The target is a DUF4440 domain-containing protein from Lysobacter.

Target sequence: MLAAVLALLSTACGRDPPEQRLRDSVTQFQAAIEQRDAPALQEWLAADFVGPEGLDREGARRLAVGSFLRYRQLGVTVGPLDIAMQPDHATVRFTAALTGGSGRPLPEAARLYEVETGWREEDGDWRMTSARWSAKL

Starting antibody Fv, with heavy (HC) and light (LC) chains each numbered sequentially: VH: QVQLVQSGAEVKKPGASVKVSCKASGYNFITSLIHWVRQAPGQGLEWMGRILVKTGEAKYAPRLQDRVTMTRDTSTSTVYMELSSLRSEDTAVYYCARLSFVLDVYWGQGTTVTVSS VL: DVVMTQSPLSLPVTLGQPASISCKSSQSLVHFLGFSGLNWFQQRPGQSPRRLIYWVSTRDSGVPDRFSGSGSGTDFTLKISRVEAEDVGVYYCMQSADDIVTFGQGTRLEIK

Predicted complex (target, then binder):
């Protein structure tokens, strides 16, 4: 009984569907930004992550730290997710609004961004493999 | 140690093509965004384009886009820049570089290309 | 197309004195979270370029603190608080956006 129960608990059976887990991952990434948790943000990135301007995992950590030093509070409002699931990866597209304290726009930053992220499932966890963004006026 | 090692100097006639290689070592090559920059004698730096190694996607400077091609070979950790229809004003030192706005920057040693009749 | 204009193009300086190099862009440099993709490079004679400053004002690893960058929008400045003999070379501003790069013309710094 106990050994059979432990064996069942060591399997991944009954997990949420991959798309739902990806939506949850995007939510947790958003929360890490608002908590100013640069290590947590970095952990969401795959080892082969590439962002704009050749940004890799270490570059993304530096960008996060620099952003948190520039802005005392950082809020992210994410619009509807457009998710394209593929056998080996997923693409998540959305509009994001970046805000400061009390929901006000951040000084010296665009208010809206079009964002596209690529994701891969690694050992049951989603990891971001690519990101690009562009400001909207 | 990150290194970008370029192929040797080339002498070409007008109308020919040149292909310069840039072999990377000491870091994860697949995450590279490799730029090509040239410098004519006594002149400033001119950006030629860049290639994203992960996808093979390249972007080129508009003034060169009809004559430049950038490729990569992930099995040898090498990127290539090919410039066709060479002119005397293409005489320059050609650099590959890993340029990132937040990462350490690395330059190849440069490859001199001389175009003369 | 963004044009980067440096001034002066030639900068003779006495050892130990400050130096200042201006870089102006033809368009406002607005990047992610207000960070501009404005960089400064140094090229010593016979060498490959070396980055000094990124994000307008962040010194790269191993760059002496006598180098500083400032500016916003279209106007950017590199300052050397006390010029040393090893600072001889050509200085370039560089902008990057959407993986496209543009260099300024260069400023030749010489000891007079």
């Amino acid at each position: 009984m106990l050994a059979a129960v432990l064996a069942l608990l060591s399997t991944a059976c009954g997990r949420d569907p991959p798309e739902q887990r990806l939506r949850d991952s995007v939510t947790q990434f958003q929360a890490a930004i608002e908590q100013r948790d640069a290590p947590a943000l970095q952990e969401w990135l795959a080892a082969d992550f590439v962002g704009p301007e050749g940004l890799d995992r270490e570059g993304a950590r530096r960008l996060a730290v620099g952003s948190f030093l520039r802005y005392r509070q950082l809020g992210v409002t994410v619009g509807p997710l457009d998710i394209a699931m593929q056998p080996d990866h997923a693409t998540v597209r959305f509009t994001a609004a970046l805000t400061g304290g009390s929901g006000r726009p951040l000084p010296e930053a665009a208010r809206l961004y079009e964002v596209e992220t690529g994701w891969r499932e690694e050992d049951g966890d989603w990891r971001m493999t690519s990101a690009r963004w562009s400001a909207k006026l | 140690q990150v290194q970008l090692v370029q192929s040797g100097a080339e002498v070409k006639k007008p109308g020919a093509s040149v292909k310069v290689s840039c072999k990377a070592s000491g870091y994860n090559f697949i995450t590279s965004l490799i730029h090509w920059v040239r410098q004519a004698p006594g002149q400033g730096l001119e950006w030629m384009g860049r290639i994203l190694v992960k996808t093979g996607e390249a972007k080129y400077a508009p003034r060169l886009q009809d004559r430049v091609t950038m490729t990569r070979d992930t099995s040898t950790s090498t990127v290539y820049m090919e410039l066709s229809s060479l002119r005397s004003e293409d005489t320059a030192v050609y650099y590959c570089a890993r340029l990132s706005f937040v990462l350490d920057v690395y330059w190849g040693q440069g490859t001199t290309v001389t175009v003369s009749s | 197309d963004v044009v980067m204009t440096q001034s002066p193009l030639s900068l003779p300086v006495t050892l130990g004195q400050p130096a200042s190099i201006s870089c102006k862009s033809s368009q406002s440099l607005v990047h992610f979270l207000g960070f501009s993709g404005l960089n400064w490079f140094q090229q010593r004679p016979g060498q490959s370029p070396r980055r000094l400053i990124y994000w307008v004002s962040t010194r790269d690893s191993g760059v002496p603190d006598r180098f500083s960058g400032s500016g916003s929008g279209t106007d950017f400045t590199l300052k050397i608080s006390r010029v040393e003999a090893e600072d001889v070379g050509v200085y370039y501003c560089m902008q990057s956006a959407d993986d496209i790069v543009t260099f300024g013309q260069g400023t030749r710094l010489e000891i007079k």

Every structure and binding effect here is computed rather than measured.

## Trial 1: HC position 30

We begin with HC Ile30Thr, and predicted affinity decreases sharply. The isoleucine, in CDR-H1, only grazes target Asp48, yet the smaller, polar threonine leaves no reliable pose. So faint a contact hardly explains the loss.

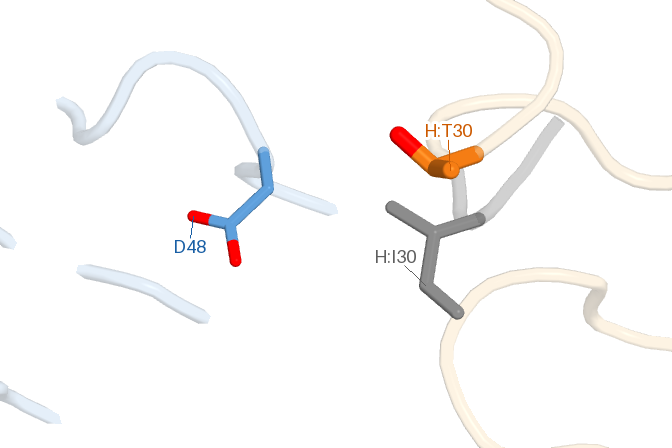
HC Ile30Thr beside target Asp48, with the old side chain gray, the new one orange and the target blue. Only one of the repeated predictions is pictured each time, with dashes for its possible hydrogen bonds; a bond that most other predictions lack is treated as absent in the text.

## Trial 2: HC position 33

HC Leu33Ala is predicted to be severely damaging. The leucine rests against target Glu53 and Gly54, and the variant cannot be placed with confidence. Alanine is probably too short to support that target loop.

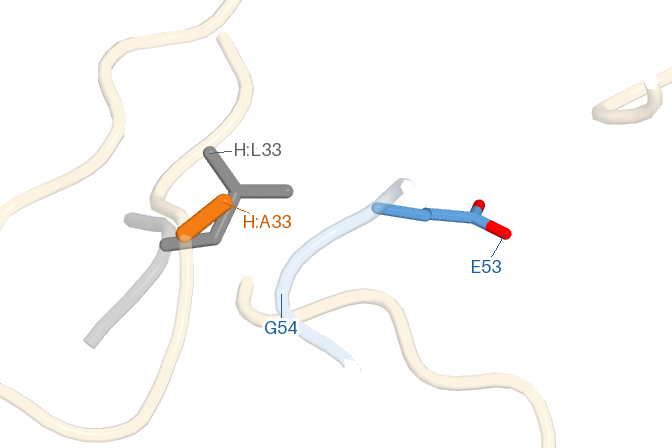
HC Leu33Ala with target Glu53 and Gly54.

## Trial 3: HC position 101

Next comes HC Phe101Tyr, which is predicted to be advantageous. In CDR-H3, phenylalanine lies against target Glu53 and Leu55. Tyrosine keeps only the Glu53 packing, and HC Leu103 loses its packing against target Gly59. The added hydroxyl may suit a partly polar site, but the contacts do not explain the gain. This variant replaces the starting design as the incumbent.

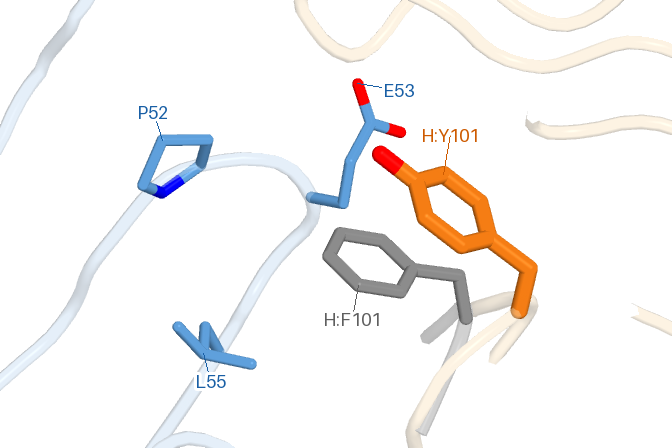
HC Phe101Tyr with target Pro52, Glu53 and Leu55.

## Trial 4: HC 54 and LC 96

With HC Lys54Arg/LC Ser96Asn, predicted affinity decreases steeply. The CDR-H2 lysine forms a salt bridge with target Asp48, hydrogen-bonds to the target backbone at Asp48 and Thr129, and leans on Asp48 and Val50. The serine merely brushes target Glu53. The variant has no dependable pose. We might suspect the lysine's loss, but this trial cannot separate the two mutations.

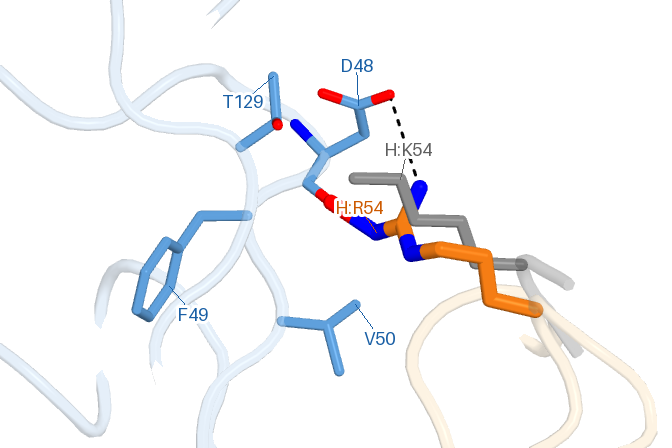
HC Lys54Arg with target Asp48, Phe49, Val50 and Thr129.

## Trial 5: HC 100 and LC 31

Now take HC Ser100Val/LC His31Ala: predicted affinity increases. Where serine grazes only target Glu53, valine lightly touches Glu53 through Asp56, plus Gly59. On the LC, alanine trades histidine's faint contact with target Glu53 for equally faint ones with Glu108 and Ala109, staying near Tyr113.

The clearer changes are nearby. HC Tyr101 gains packing against target Pro52 and Leu55 and a backbone-to-backbone hydrogen bond with Glu53, although HC Lys54 and Val102 lose some packing. Perhaps the pair helps CDR-H3 settle, but neither mutation can take the credit alone. Both join HC Tyr101 in the incumbent.

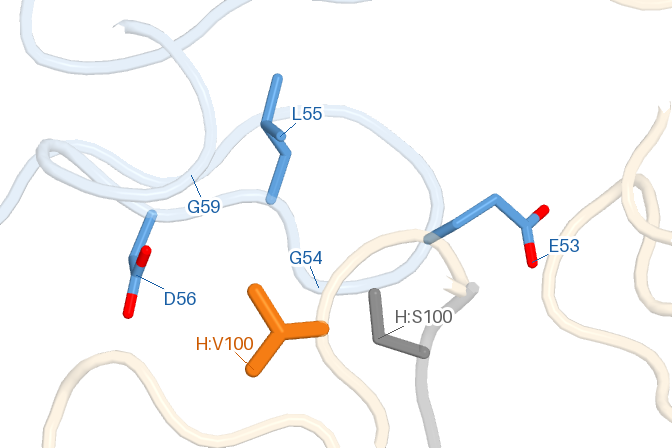
HC Ser100Val with target Glu53 through Asp56 and Gly59.

## Trial 6: HC position 54

HC Lys54His is predicted to be highly damaging. Histidine is shorter than lysine and mostly neutral, so it probably cannot maintain the salt bridge to target Asp48 or reach the Thr129 backbone. No trustworthy pose emerges.

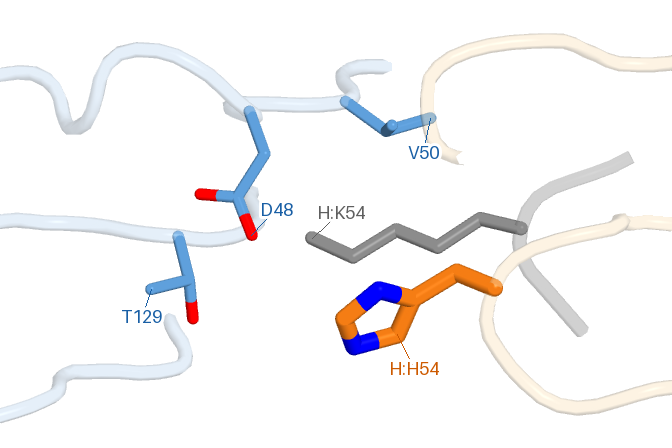
HC Lys54His with target Asp48, Val50 and Thr129.

## Trial 7: HC positions 33 and 101

For HC Leu33Gln/Tyr101Phe, we see a large decrease in predicted affinity. Glutamine puts a polar amide where leucine meets target Glu53 and Gly54, while phenylalanine removes the hydroxyl from a ring nestled among target Pro52, Glu53, Leu55 and Leu63. The resulting pose is uncertain, and trials 2 and 3 suggest that both changes could contribute.

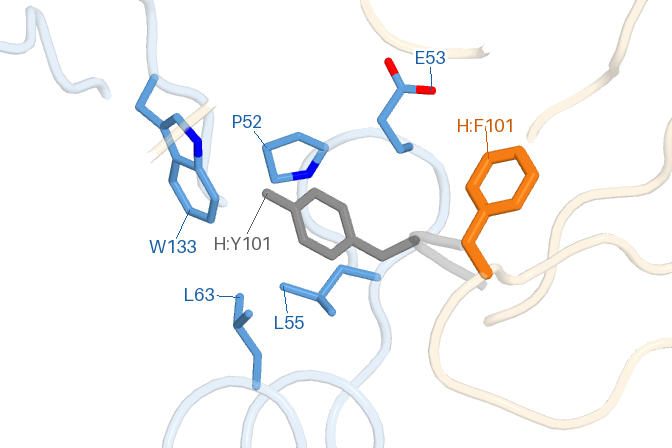
HC Tyr101Phe, overlaid on the incumbent's pose, with target Pro52, Glu53, Leu55, Leu63 and Trp133.

## Trial 8: HC position 54

What about HC Lys54Arg alone? Predicted affinity decreases greatly. Arginine keeps the salt bridge and backbone hydrogen bond with target Asp48, but loses the bond to Thr129 and the packing against Val50. Positive charge thus seems insufficient: given the histidine result too, this site appears to need lysine's reach and compact tip.

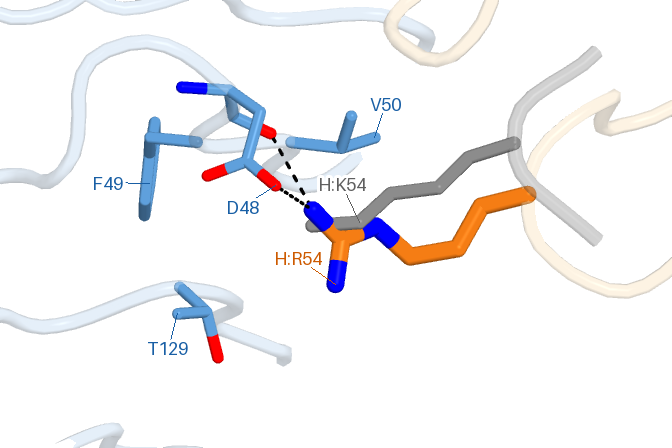
HC Lys54Arg among target Asp48, Phe49, Val50 and Thr129.

## Trial 9: LC position 98

LC Asp98Gln, in CDR-L3, is predicted to be damaging. Both residues hydrogen-bond to target Glu53 through their own backbone, so the contacts leave the difference unexplained. Aspartate may help hold the binder's loop in shape.

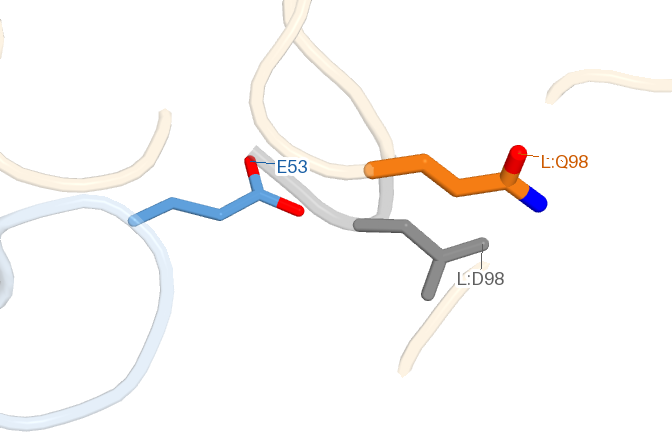
LC Asp98Gln beside target Glu53.

## Trial 10: LC positions 34 and 99

When we try LC Gly34Gln/Asp99Lys, predicted affinity decreases sharply. The glycine's backbone bonds to target Arg70. The aspartate hydrogen-bonds with target Glu53 despite their like charges, so lysine looks attractive on paper, yet the variant finds no convincing pose. Losing glycine's backbone freedom or aspartate's hydrogen bonding may outweigh any electrostatic relief.

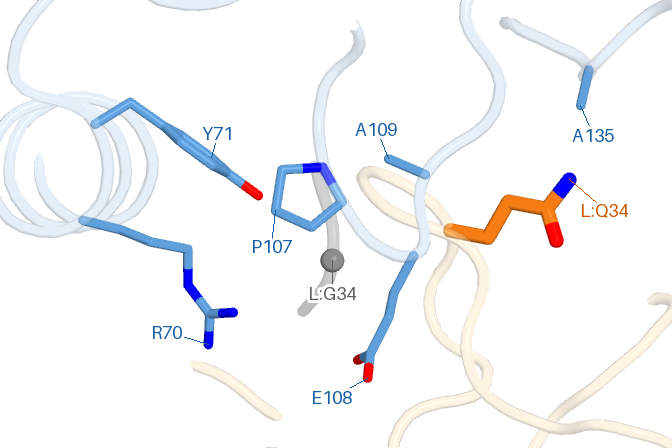
LC Gly34Gln, overlaid on the incumbent's pose, with target residues including Arg70 and Tyr71.

## Trial 11: LC positions 30 and 35

LC Val30Asn/Phe35Ser is predicted to be damaging. LC position 30 has no lasting target contact with either residue. The phenylalanine, however, covers target Leu63, Gly66, Ser67 and Arg70, a helical surface that serine does not engage. LC Phe32 and HC Tyr101 also lose some packing, while LC Ser96 gains a hydrogen bond to target Glu53. The missing ring is the likelier cause, though it is not tested alone.

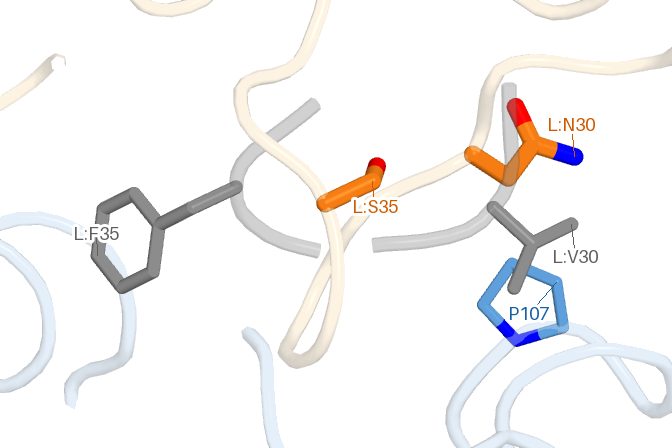
LC Val30Asn/Phe35Ser with target Pro107, the incumbent overlaid on the variant's pose.

## Trial 12: LC positions 33 and 35

Staying in CDR-L1, LC Leu33Pro/Phe35Met brings a large decrease in predicted affinity. The leucine sits against target Tyr71 and Leu98, and its backbone bonds to Tyr71. Proline constrains the backbone and lacks an amide hydrogen, while methionine offers the target helix no flat ring. Either could explain why the pose becomes unreliable.

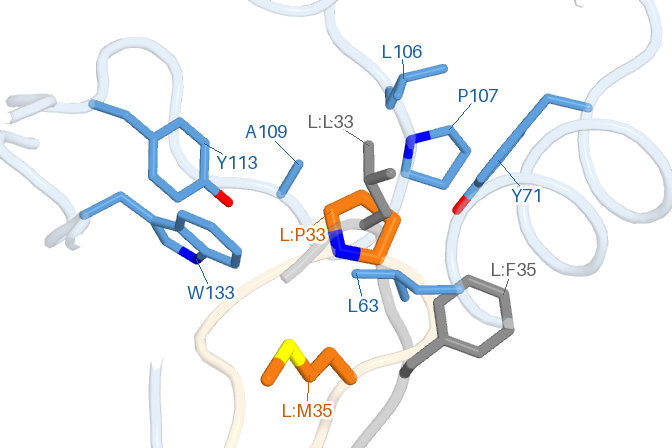
LC Leu33Pro/Phe35Met with target residues including Leu63, Tyr71, Tyr113 and Trp133.

## Trial 13: HC 31 and LC 100

HC Thr31Met/LC Ile100Leu is predicted to be strongly damaging. The threonine fits against target Asp48 and Val50, whereas the isoleucine just skims Glu53. The longer methionine may crowd its site, but with two mutations and no credible pose, that remains a guess.

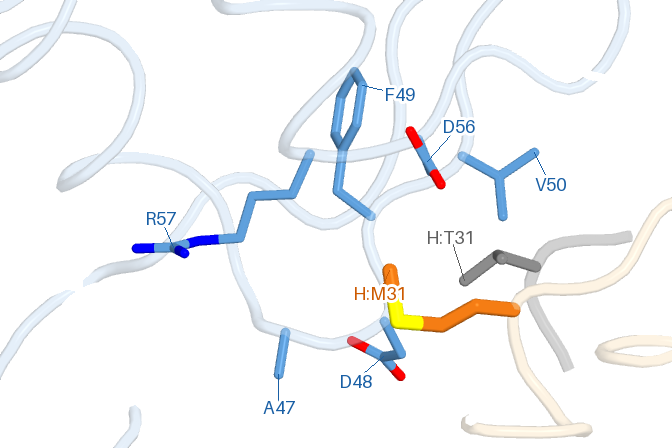
HC Thr31Met with target Ala47 through Val50, Asp56 and Arg57.

## Trial 14: HC positions 31 and 100

With HC Thr31His/Val100Lys, predicted affinity decreases by a wide margin. Histidine brings a bulky ring to threonine's place against target Asp48 and Val50, and lysine puts a long, charged chain where valine brushes target Glu53 through Asp56. The complex cannot be modelled confidently, and crowding at either site is plausible.

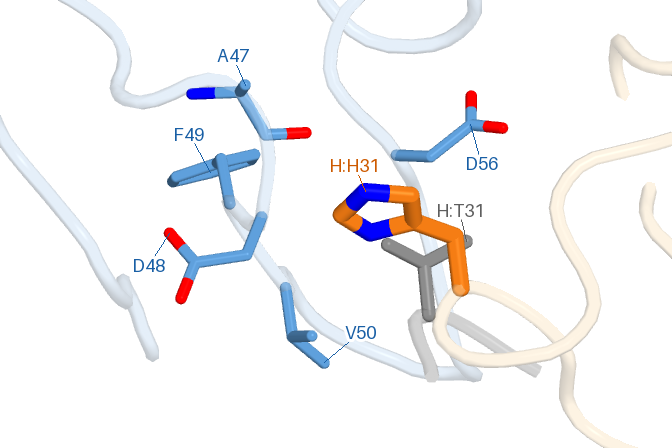
HC Thr31His with target Ala47 through Val50 and Asp56.

## What the target wants

The overall best is the incumbent from trial 5, HC Ser100Val/HC Phe101Tyr/LC His31Ala, with predicted affinity far above the starting design's.

Its sequence: VH: QVQLVQSGAEVKKPGASVKVSCKASGYNFITSLIHWVRQAPGQGLEWMGRILVKTGEAKYAPRLQDRVTMTRDTSTSTVYMELSSLRSEDTAVYYCARLVYVLDVYWGQGTTVTVSS VL: DVVMTQSPLSLPVTLGQPASISCKSSQSLVAFLGFSGLNWFQQRPGQSPRRLIYWVSTRDSGVPDRFSGSGSGTDFTLKISRVEAEDVGVYYCMQSADDIVTFGQGTRLEIK

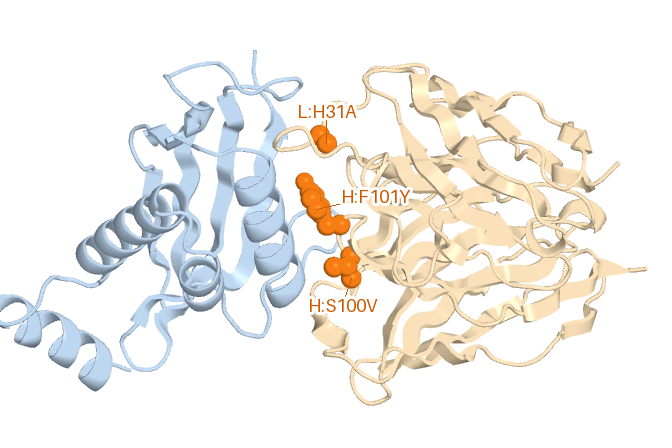
The final complex, with the target pale blue, the binder pale orange and the mutated side chains as orange spheres.

Around target Asp48 and Val50, the predictions favor lysine at HC 54, supported by isoleucine at HC 30 and a compact threonine at HC 31. Along target Pro52 to Leu55, they favor leucine at HC 33 and tyrosine at HC 101, with HC Val100 and LC Ala31 taken as a pair. LC Asp98 and Asp99 supply hydrogen bonds to target Glu53.

On the helical surface and its neighbors, the modelled interface rests on aromatic and hydrophobic side chains, LC Phe32, Leu33, Phe35 and Trp55, alongside the backbone of LC Gly34. Salt bridges from HC Arg98 to target Asp56 and from HC Asp104 to target Arg62 add to it, though no trial tests them.

The predictions argue against replacing HC Lys54, even with arginine, and against shrinking HC Ile30 or Leu33. Less directly, the paired mutations caution against adding bulk at HC 31, removing the ring at LC 35, or choosing a residue for its charge alone.